Student: The target is mRNA interferase: MAAKYAPERGDIVWLTFDPQAGHEQAGRRPALVLSPKAYNAKTSLALICPITSQTKGYPFEVALPNGHVNGVILADQVRNLDWTARRAEKISSVSDEVLSEVLAKLSALM

The starting minibinder is: GAVRRALRRVLRLIQEGEELYERGDERSFALAARAFARAQGVTRRVLARYDLDPQARELPELLLEFIEGMLEFARERAAAARQ

The two are predicted to dock like this:
């Protein structure tokens, strides 16, 4: 077999987030993978947006359709992080429409 | 504004490069490298020409890191496929 799981663009994954001074809670949290598998597998890194159930109505929140993970994608909080160290585990995948909305919100930040 | 337009172009070039990279043949890897090189150039120009505050620089800097990685990978794959 060539390779084991690596995140793919559009995957929703569990990731372990470190407790930090910025008031983020420790534990496993869902995130949307933006970067393609070719990057993720070769680098052990992935560009991600966190997902939260704590909706505040900010303009950069992208709603998830009902499904395996509920809440909003925080399109303004893109991070590049080590998915192997954070023990990434796939939950589900989003539609192309959701991905397009996240990218549109990213370009609107500028 | 001009920065927003430039970053939209960067995102389109990234998508183009990724689609070509996934095709997996020698010509497609070479074309992917060209798309990523163009994305790199636009991103570098945005960071160099505009006086962006530190927060506004975060996304372009992340994109540049990603683009440079993919450019290297596409070039390596194109070179390997010629053999």
């Amino acid at each position: 077999m060539a390779a084991k799981y690596a995140p793919e663009r559009g995957d929703i994954v569990w990731l372990t987030f470190d407790p930090q001074a910025g008031h983020e809670q420790a534990g496993r949290r869902p995130a949307l993978v933006l970067s393609p598998k070719a990057y993720n597998a070769k680098t052990s890194l992935a560009l991600i947006c966190p997902i939260t159930s704590q909706t505040k109505g900010y303009p950069f929140e992208v709603a998830l359709p009902n499904g395996h993970v509920n809440g909003v994608i925080l399109a303004d909080q893109v991070r590049n992080l080590d998915w192997t160290a954070r023990r990434a585990e796939k939950i589900s995948s989003v539609s192309d429409e959701v991905l397009s909305e996240v990218l549109a919100k990213l370009s609107a930040l500028m | 504004g001009a920065v927003r337009r430039a970053l939209r172009r960067v995102l389109r070039l990234i998508q183009e490069g990724e689609e070509l990279y996934e095709r997996g043949d020698e010509r497609s890897f070479a074309l992917a490298a060209r798309a990523f090189a163009r994305a790199q150039g636009v991103t570098r120009r945005v960071l160099a020409r505009y006086d962006l505050d530190p927060q506004a620089r975060e996304l372009p800097e992340l994109l540049l890191e990603f683009i440079e990685g993919m450019l290297e990978f596409a070039r390596e794959r194109a070179a390997a496929a010629r053999q």

Tutor: All structures and outcomes here are computed predictions, with no experimental measurement behind them.

Student: What happens on changing the binder's glutamate 76 to arginine?

Tutor: Glu76, in helix 3, just grazes the target's Lys42. The variant is predicted to bind worse, so the starting design remains the reference, meaning the best so far. No reliable pose emerges; arginine may repel the like-charged lysine.

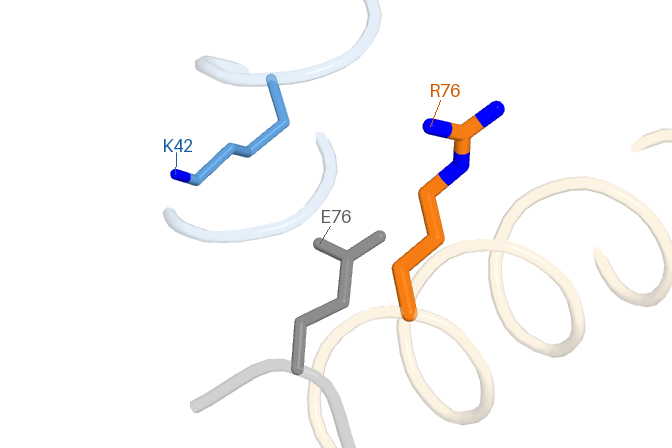
Glutamate 76 to arginine beside target Lys42, with the old side chain gray, the new one orange and target residues blue. Throughout, dashed lines are the polar contacts of just the one model drawn; the discussion ignores those that don't recur across predictions.

Student: And glutamate 18 to aspartate?

Tutor: Glu18, in helix 1, forms a salt bridge with target Arg9 and rests against target Pro36. This replacement is expected to reduce affinity. The binder's placement becomes uncertain, perhaps because aspartate keeps the charge but has less reach.

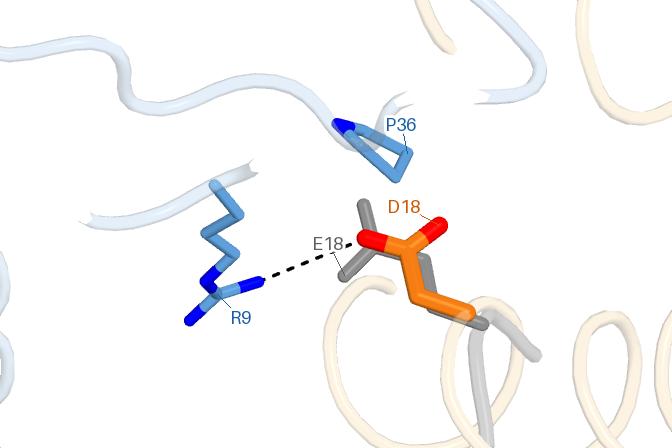
Glutamate 18 to aspartate, with target Arg9 and Pro36.

Student: What about glutamate 65 to arginine?

Tutor: Glu65, in helix 3, brushes the target's Leu45 and Asn80. The result is a poorer predicted binder. There is no dependable structure to inspect, but a longer, positive side chain may suit this spot badly.

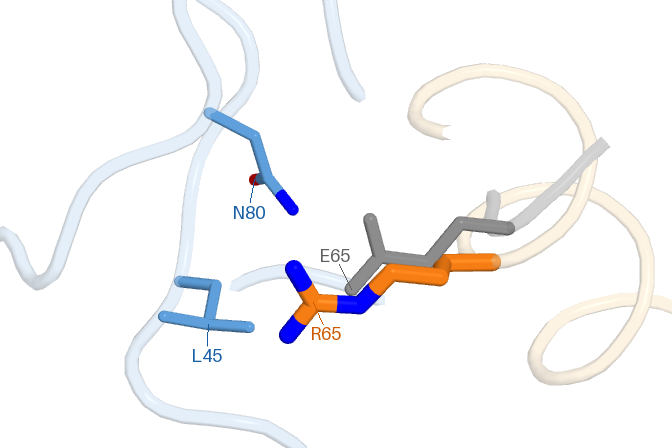
Glutamate 65 to arginine, with target Leu45 and Asn80.

Student: How does leucine 62 to valine fare?

Tutor: Leu62, also in helix 3, lies against target Val78. The variant is predicted to bind far better and becomes the reference. Val62 makes only light contact with target Leu47, Val78, Arg79 and Asn80, but binder Arg8, Leu11 and Leu59 gain packing against target Ser107, Leu106 and Val78, respectively. The smaller side chain probably lets both helices settle closer.

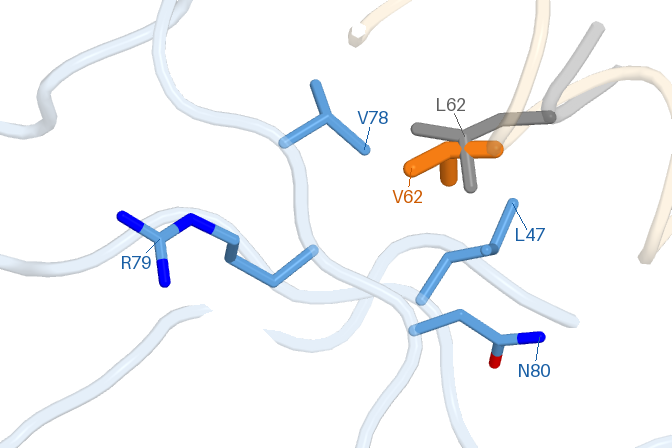
Leucine 62 to valine, with target Leu47, Val78, Arg79 and Asn80.

Student: With Val62 in place, what does methionine 70 to isoleucine do?

Tutor: Met70 reaches from helix 3 to the target's Tyr39. Predicted binding is much worse, and the methionine stays. The complex cannot be modelled with confidence; flexible methionine may fit against the ring in a way that branched isoleucine cannot.

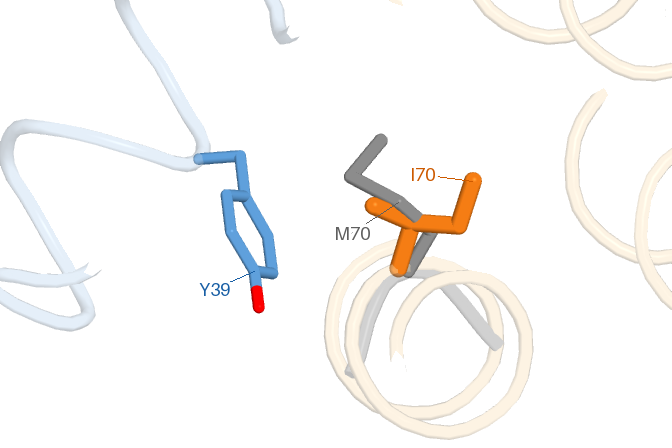
Methionine 70 to isoleucine, with target Tyr39.

Student: And glutamate 18 to glutamine?

Tutor: Glu18 still pairs with target Arg9 and contacts target Pro36. This is expected to reduce affinity sharply. Gln18 only skims the target's Arg9, Leu34 and Pro36. Since it is similar in size but neutral, the lost salt bridge is the likely cause.

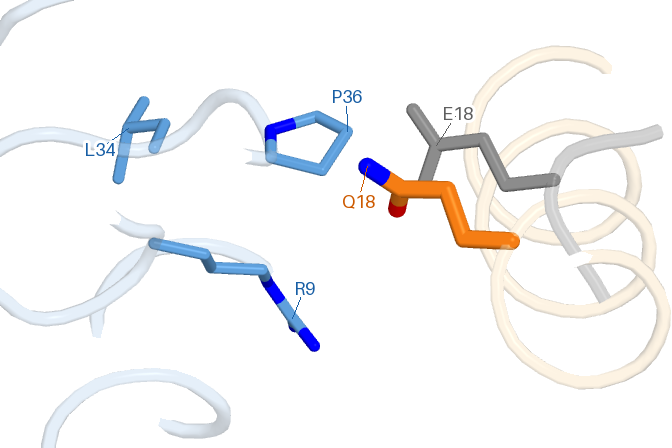
Glutamate 18 to glutamine, with target Arg9, Leu34 and Pro36.

Student: What about glutamate 18 to tryptophan?

Tutor: The same contacts with target Arg9 and Pro36 are at stake, and the variant is a far poorer predicted binder. Trp18 lies against the proline but offers no salt bridge. Together, the replacements here suggest a need for both glutamate's charge and its length.

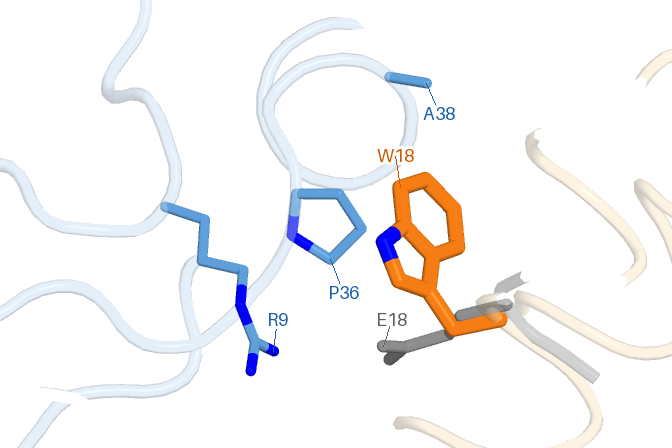
Glutamate 18 to tryptophan, with target Arg9, Pro36 and Ala38.

Student: What follows from glutamate 65 to threonine?

Tutor: In the current reference, Glu65 hydrogen-bonds to target Asn80. The variant is predicted to bind much worse. Thr65 merely brushes target Tyr39 and Asn80, and binder Glu18 loses its packing against target Pro36. Threonine is probably too short to keep the hydrogen bond.

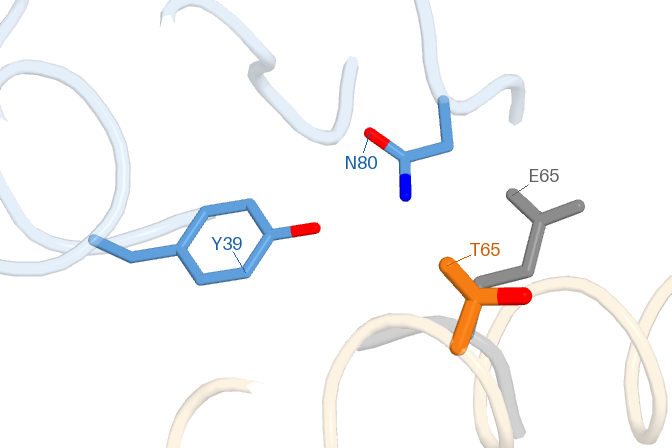
Glutamate 65 to threonine, with target Tyr39 and Asn80.

Student: And valine 62 to arginine?

Tutor: Val62 sits lightly among the target's Leu47, Val78, Arg79 and Asn80. Expected affinity falls steeply. Arg62 retains only faint contact with target Leu47 and Asn80. A long, charged chain may be hard to accommodate here, especially near target Arg79.

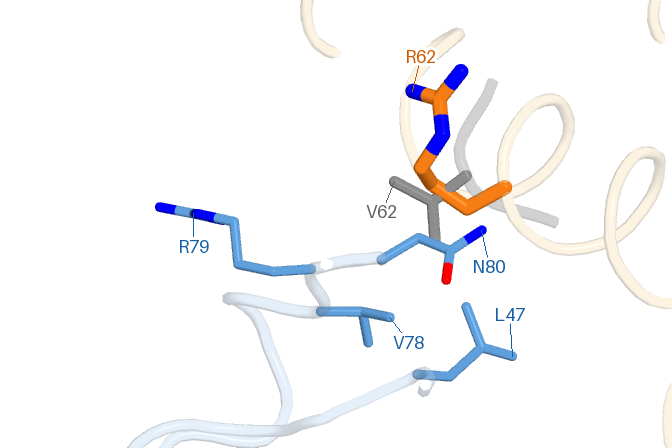
Valine 62 to arginine, with target Leu47, Val78, Arg79 and Asn80.

Student: How about glutamate 65 to phenylalanine?

Tutor: Glu65 supplies the hydrogen bond to target Asn80. This round gives a much poorer predicted binder. No trustworthy pose is found, though phenylalanine's bulk and its inability to make that bond are plausible reasons.

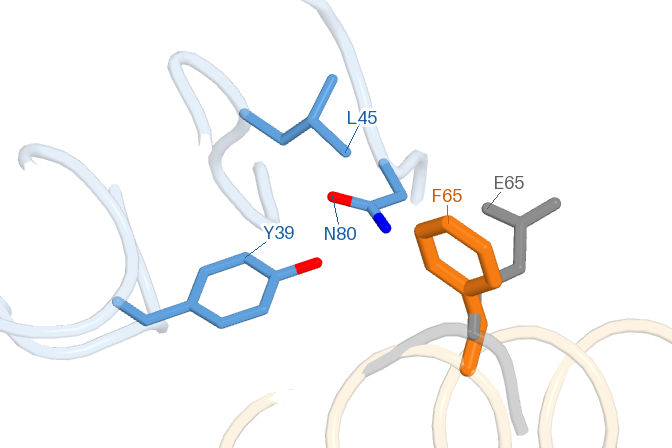
Glutamate 65 to phenylalanine, with target Tyr39, Leu45 and Asn80.

Student: What does arginine 4 to tryptophan do?

Tutor: Arg4, near the start of helix 1, leans on target Met110 and hydrogen-bonds to its backbone. The replacement is expected to reduce affinity greatly. Trp4 has no consistent contact with the target, so the ring apparently substitutes for neither interaction.

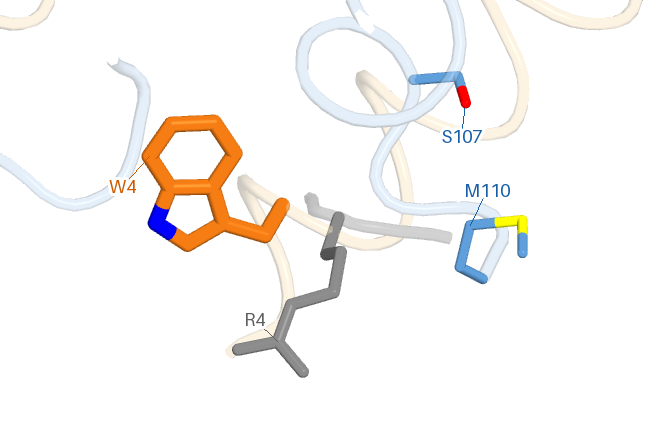
Arginine 4 to tryptophan, with target Ser107 and Met110.

Student: And valine 62 to tyrosine?

Tutor: Val62 has those glancing contacts with target Leu47, Val78, Arg79 and Asn80. The tyrosine variant is predicted to bind far worse. Its pose is unresolved, but leucine, arginine and tyrosine all trail the smaller valine, which suggests limited room.

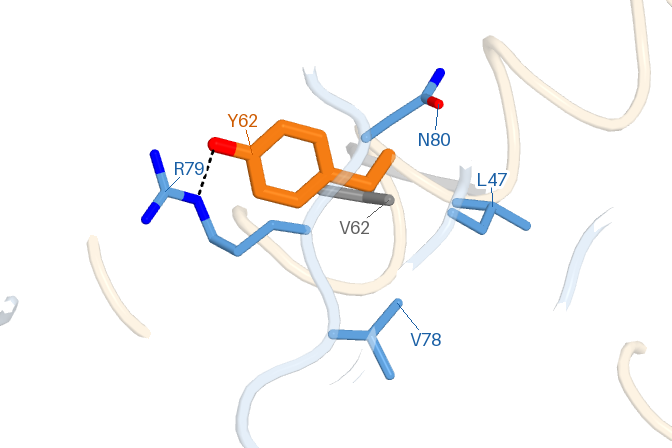
Valine 62 to tyrosine, with target Leu47, Val78, Arg79 and Asn80.

Student: What about proline 60 to phenylalanine?

Tutor: Pro60, in helix 3, makes no lasting contact with the target. This replacement is expected to enhance affinity and joins Val62 in the reference. Phe60 rests against target Met110. That hydrophobic contact may help, as may removing a proline, which tends to disrupt helices.

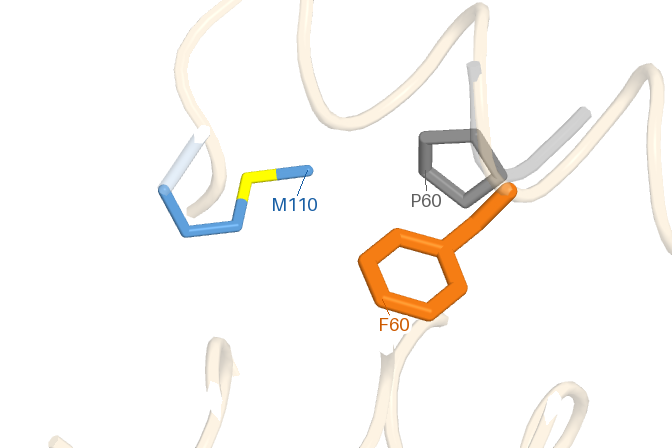
Proline 60 to phenylalanine, with target Met110.

Student: How does arginine 4 to leucine fare?

Tutor: In this reference, Arg4 lies against target Met110. The variant is a far poorer predicted binder, so arginine stays. Leu4 contacts target Ser107 and Met110, while binder Arg8 loses its packing against that serine. That loss may matter, but the contacts do not fully explain so large a drop.

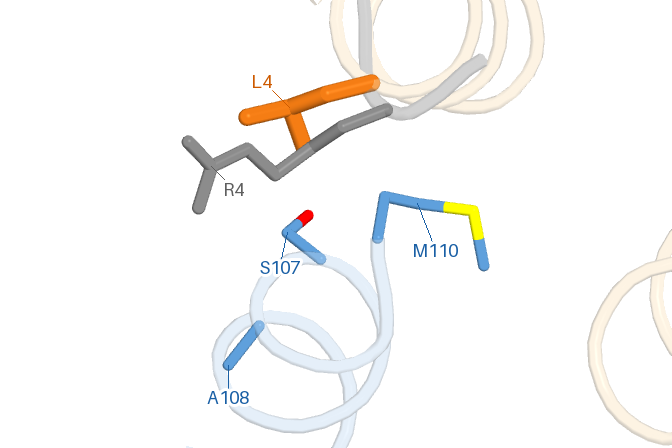
Arginine 4 to leucine, with target Ser107, Ala108 and Met110.

Student: What about phenylalanine 66 to tyrosine together with phenylalanine 73 to isoleucine?

Tutor: Both are in helix 3. Phe66 nestles against target Ser35, Pro36, Tyr39 and Leu47, and Phe73 against target Tyr39, Lys42 and Thr43. The variant is predicted to bind better, and both replacements enter the reference. Tyr66 keeps the same partners, Ile73 keeps all but target Thr43, and binder Val62 now packs against target Val78 and Arg79. The helix may seat more snugly, though this round alone cannot credit either replacement.

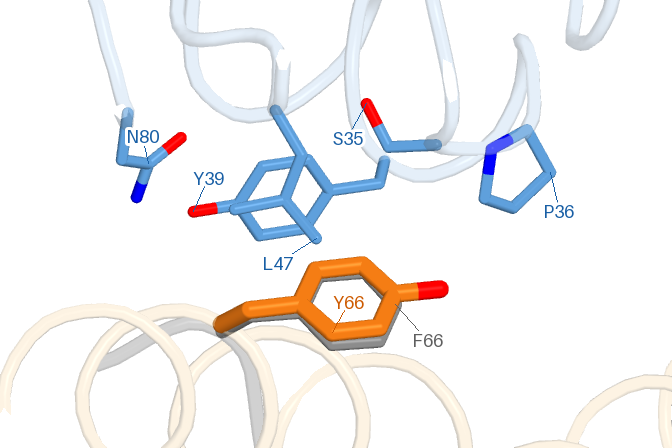
Phenylalanine 66 to tyrosine, with target Ser35, Pro36, Tyr39, Leu47 and Asn80.

Student: And tyrosine 66 to phenylalanine, keeping Ile73?

Tutor: Tyr66 contacts target Ser35, Pro36, Tyr39 and Leu47. Predicted binding is about the same, and the reference keeps tyrosine. Phe66 meets the same residues, although binder Val62 loses its packing against target Val78. The hydroxyl seems dispensable, which points to Ile73 as the main source of the previous gain.

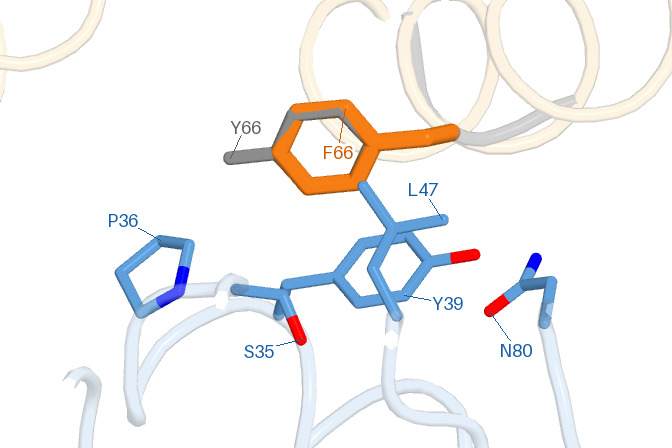
Tyrosine 66 to phenylalanine, with target Ser35, Pro36, Tyr39, Leu47 and Asn80.

Student: What about valine 3 to methionine together with glutamate 65 to glutamine?

Tutor: Val3, in helix 1, grazes target Met110, and Glu65 hydrogen-bonds to target Asn80. Expected affinity is essentially unchanged, so neither replacement is kept. Met3 packs against target Met110, while Gln65 lies against target Asn80 and preserves the bond. Reach and hydrogen bonding may matter more than negative charge at position 65, although the two replacements could offset each other.

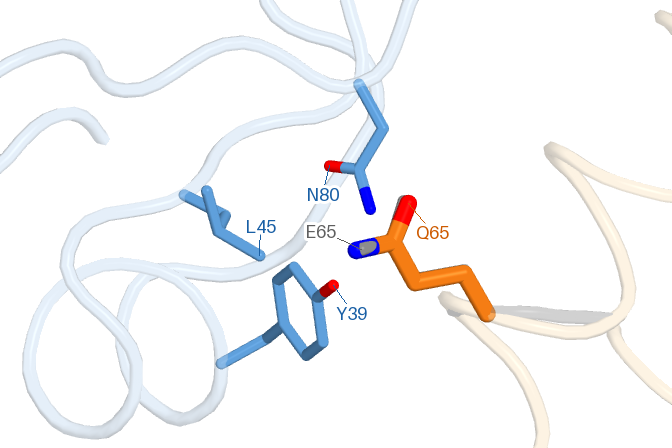
Glutamate 65 to glutamine, with target Tyr39, Leu45 and Asn80.

Student: Which design ranks best overall?

Tutor: The reference carrying Phe60, Val62, Tyr66 and Ile73, which is predicted to bind far better than the start: GAVRRALRRVLRLIQEGEELYERGDERSFALAARAFARAQGVTRRVLARYDLDPQARELFEVLLEYIEGMLEIARERAAAARQ

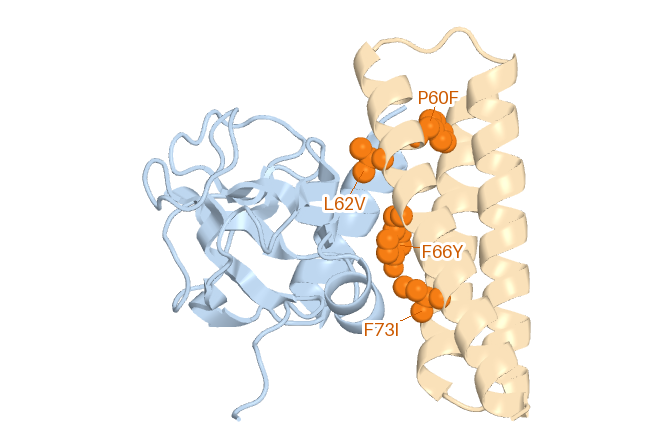
The whole final complex, with the target pale blue, the binder pale orange and side chains that differ from the start as orange spheres.

Student: So what does this target want from a binder?

Tutor: The predictions favor hydrophobic packing along two helices, supported by polar side chains of the right length. On helix 1, they favor Glu18 for its salt bridge to target Arg9, and Arg4 beside target Met110. Binder Leu7, Arg8 and Leu11 cover the target's stretch from Leu106 to Met110, while binder Tyr21 meets target Ala38.

On helix 3, they favor a small valine at 62, an aromatic ring at 66, and flexible Met70 and compact Ile73 against target Tyr39. Phenylalanine is preferred to proline at 60, although its contact with target Met110 is not evident in the final model. Position 65 suits glutamate, or probably glutamine, reaching target Asn80. Binder Glu58 and Glu76 form salt bridges with target Arg79 and Lys42, respectively.

The predictions disfavor bulk at 62, a shortened or uncharged side chain at 18, isoleucine at 70, tryptophan or leucine at 4, arginine at 65 or 76, and losing the hydrogen bond at 65.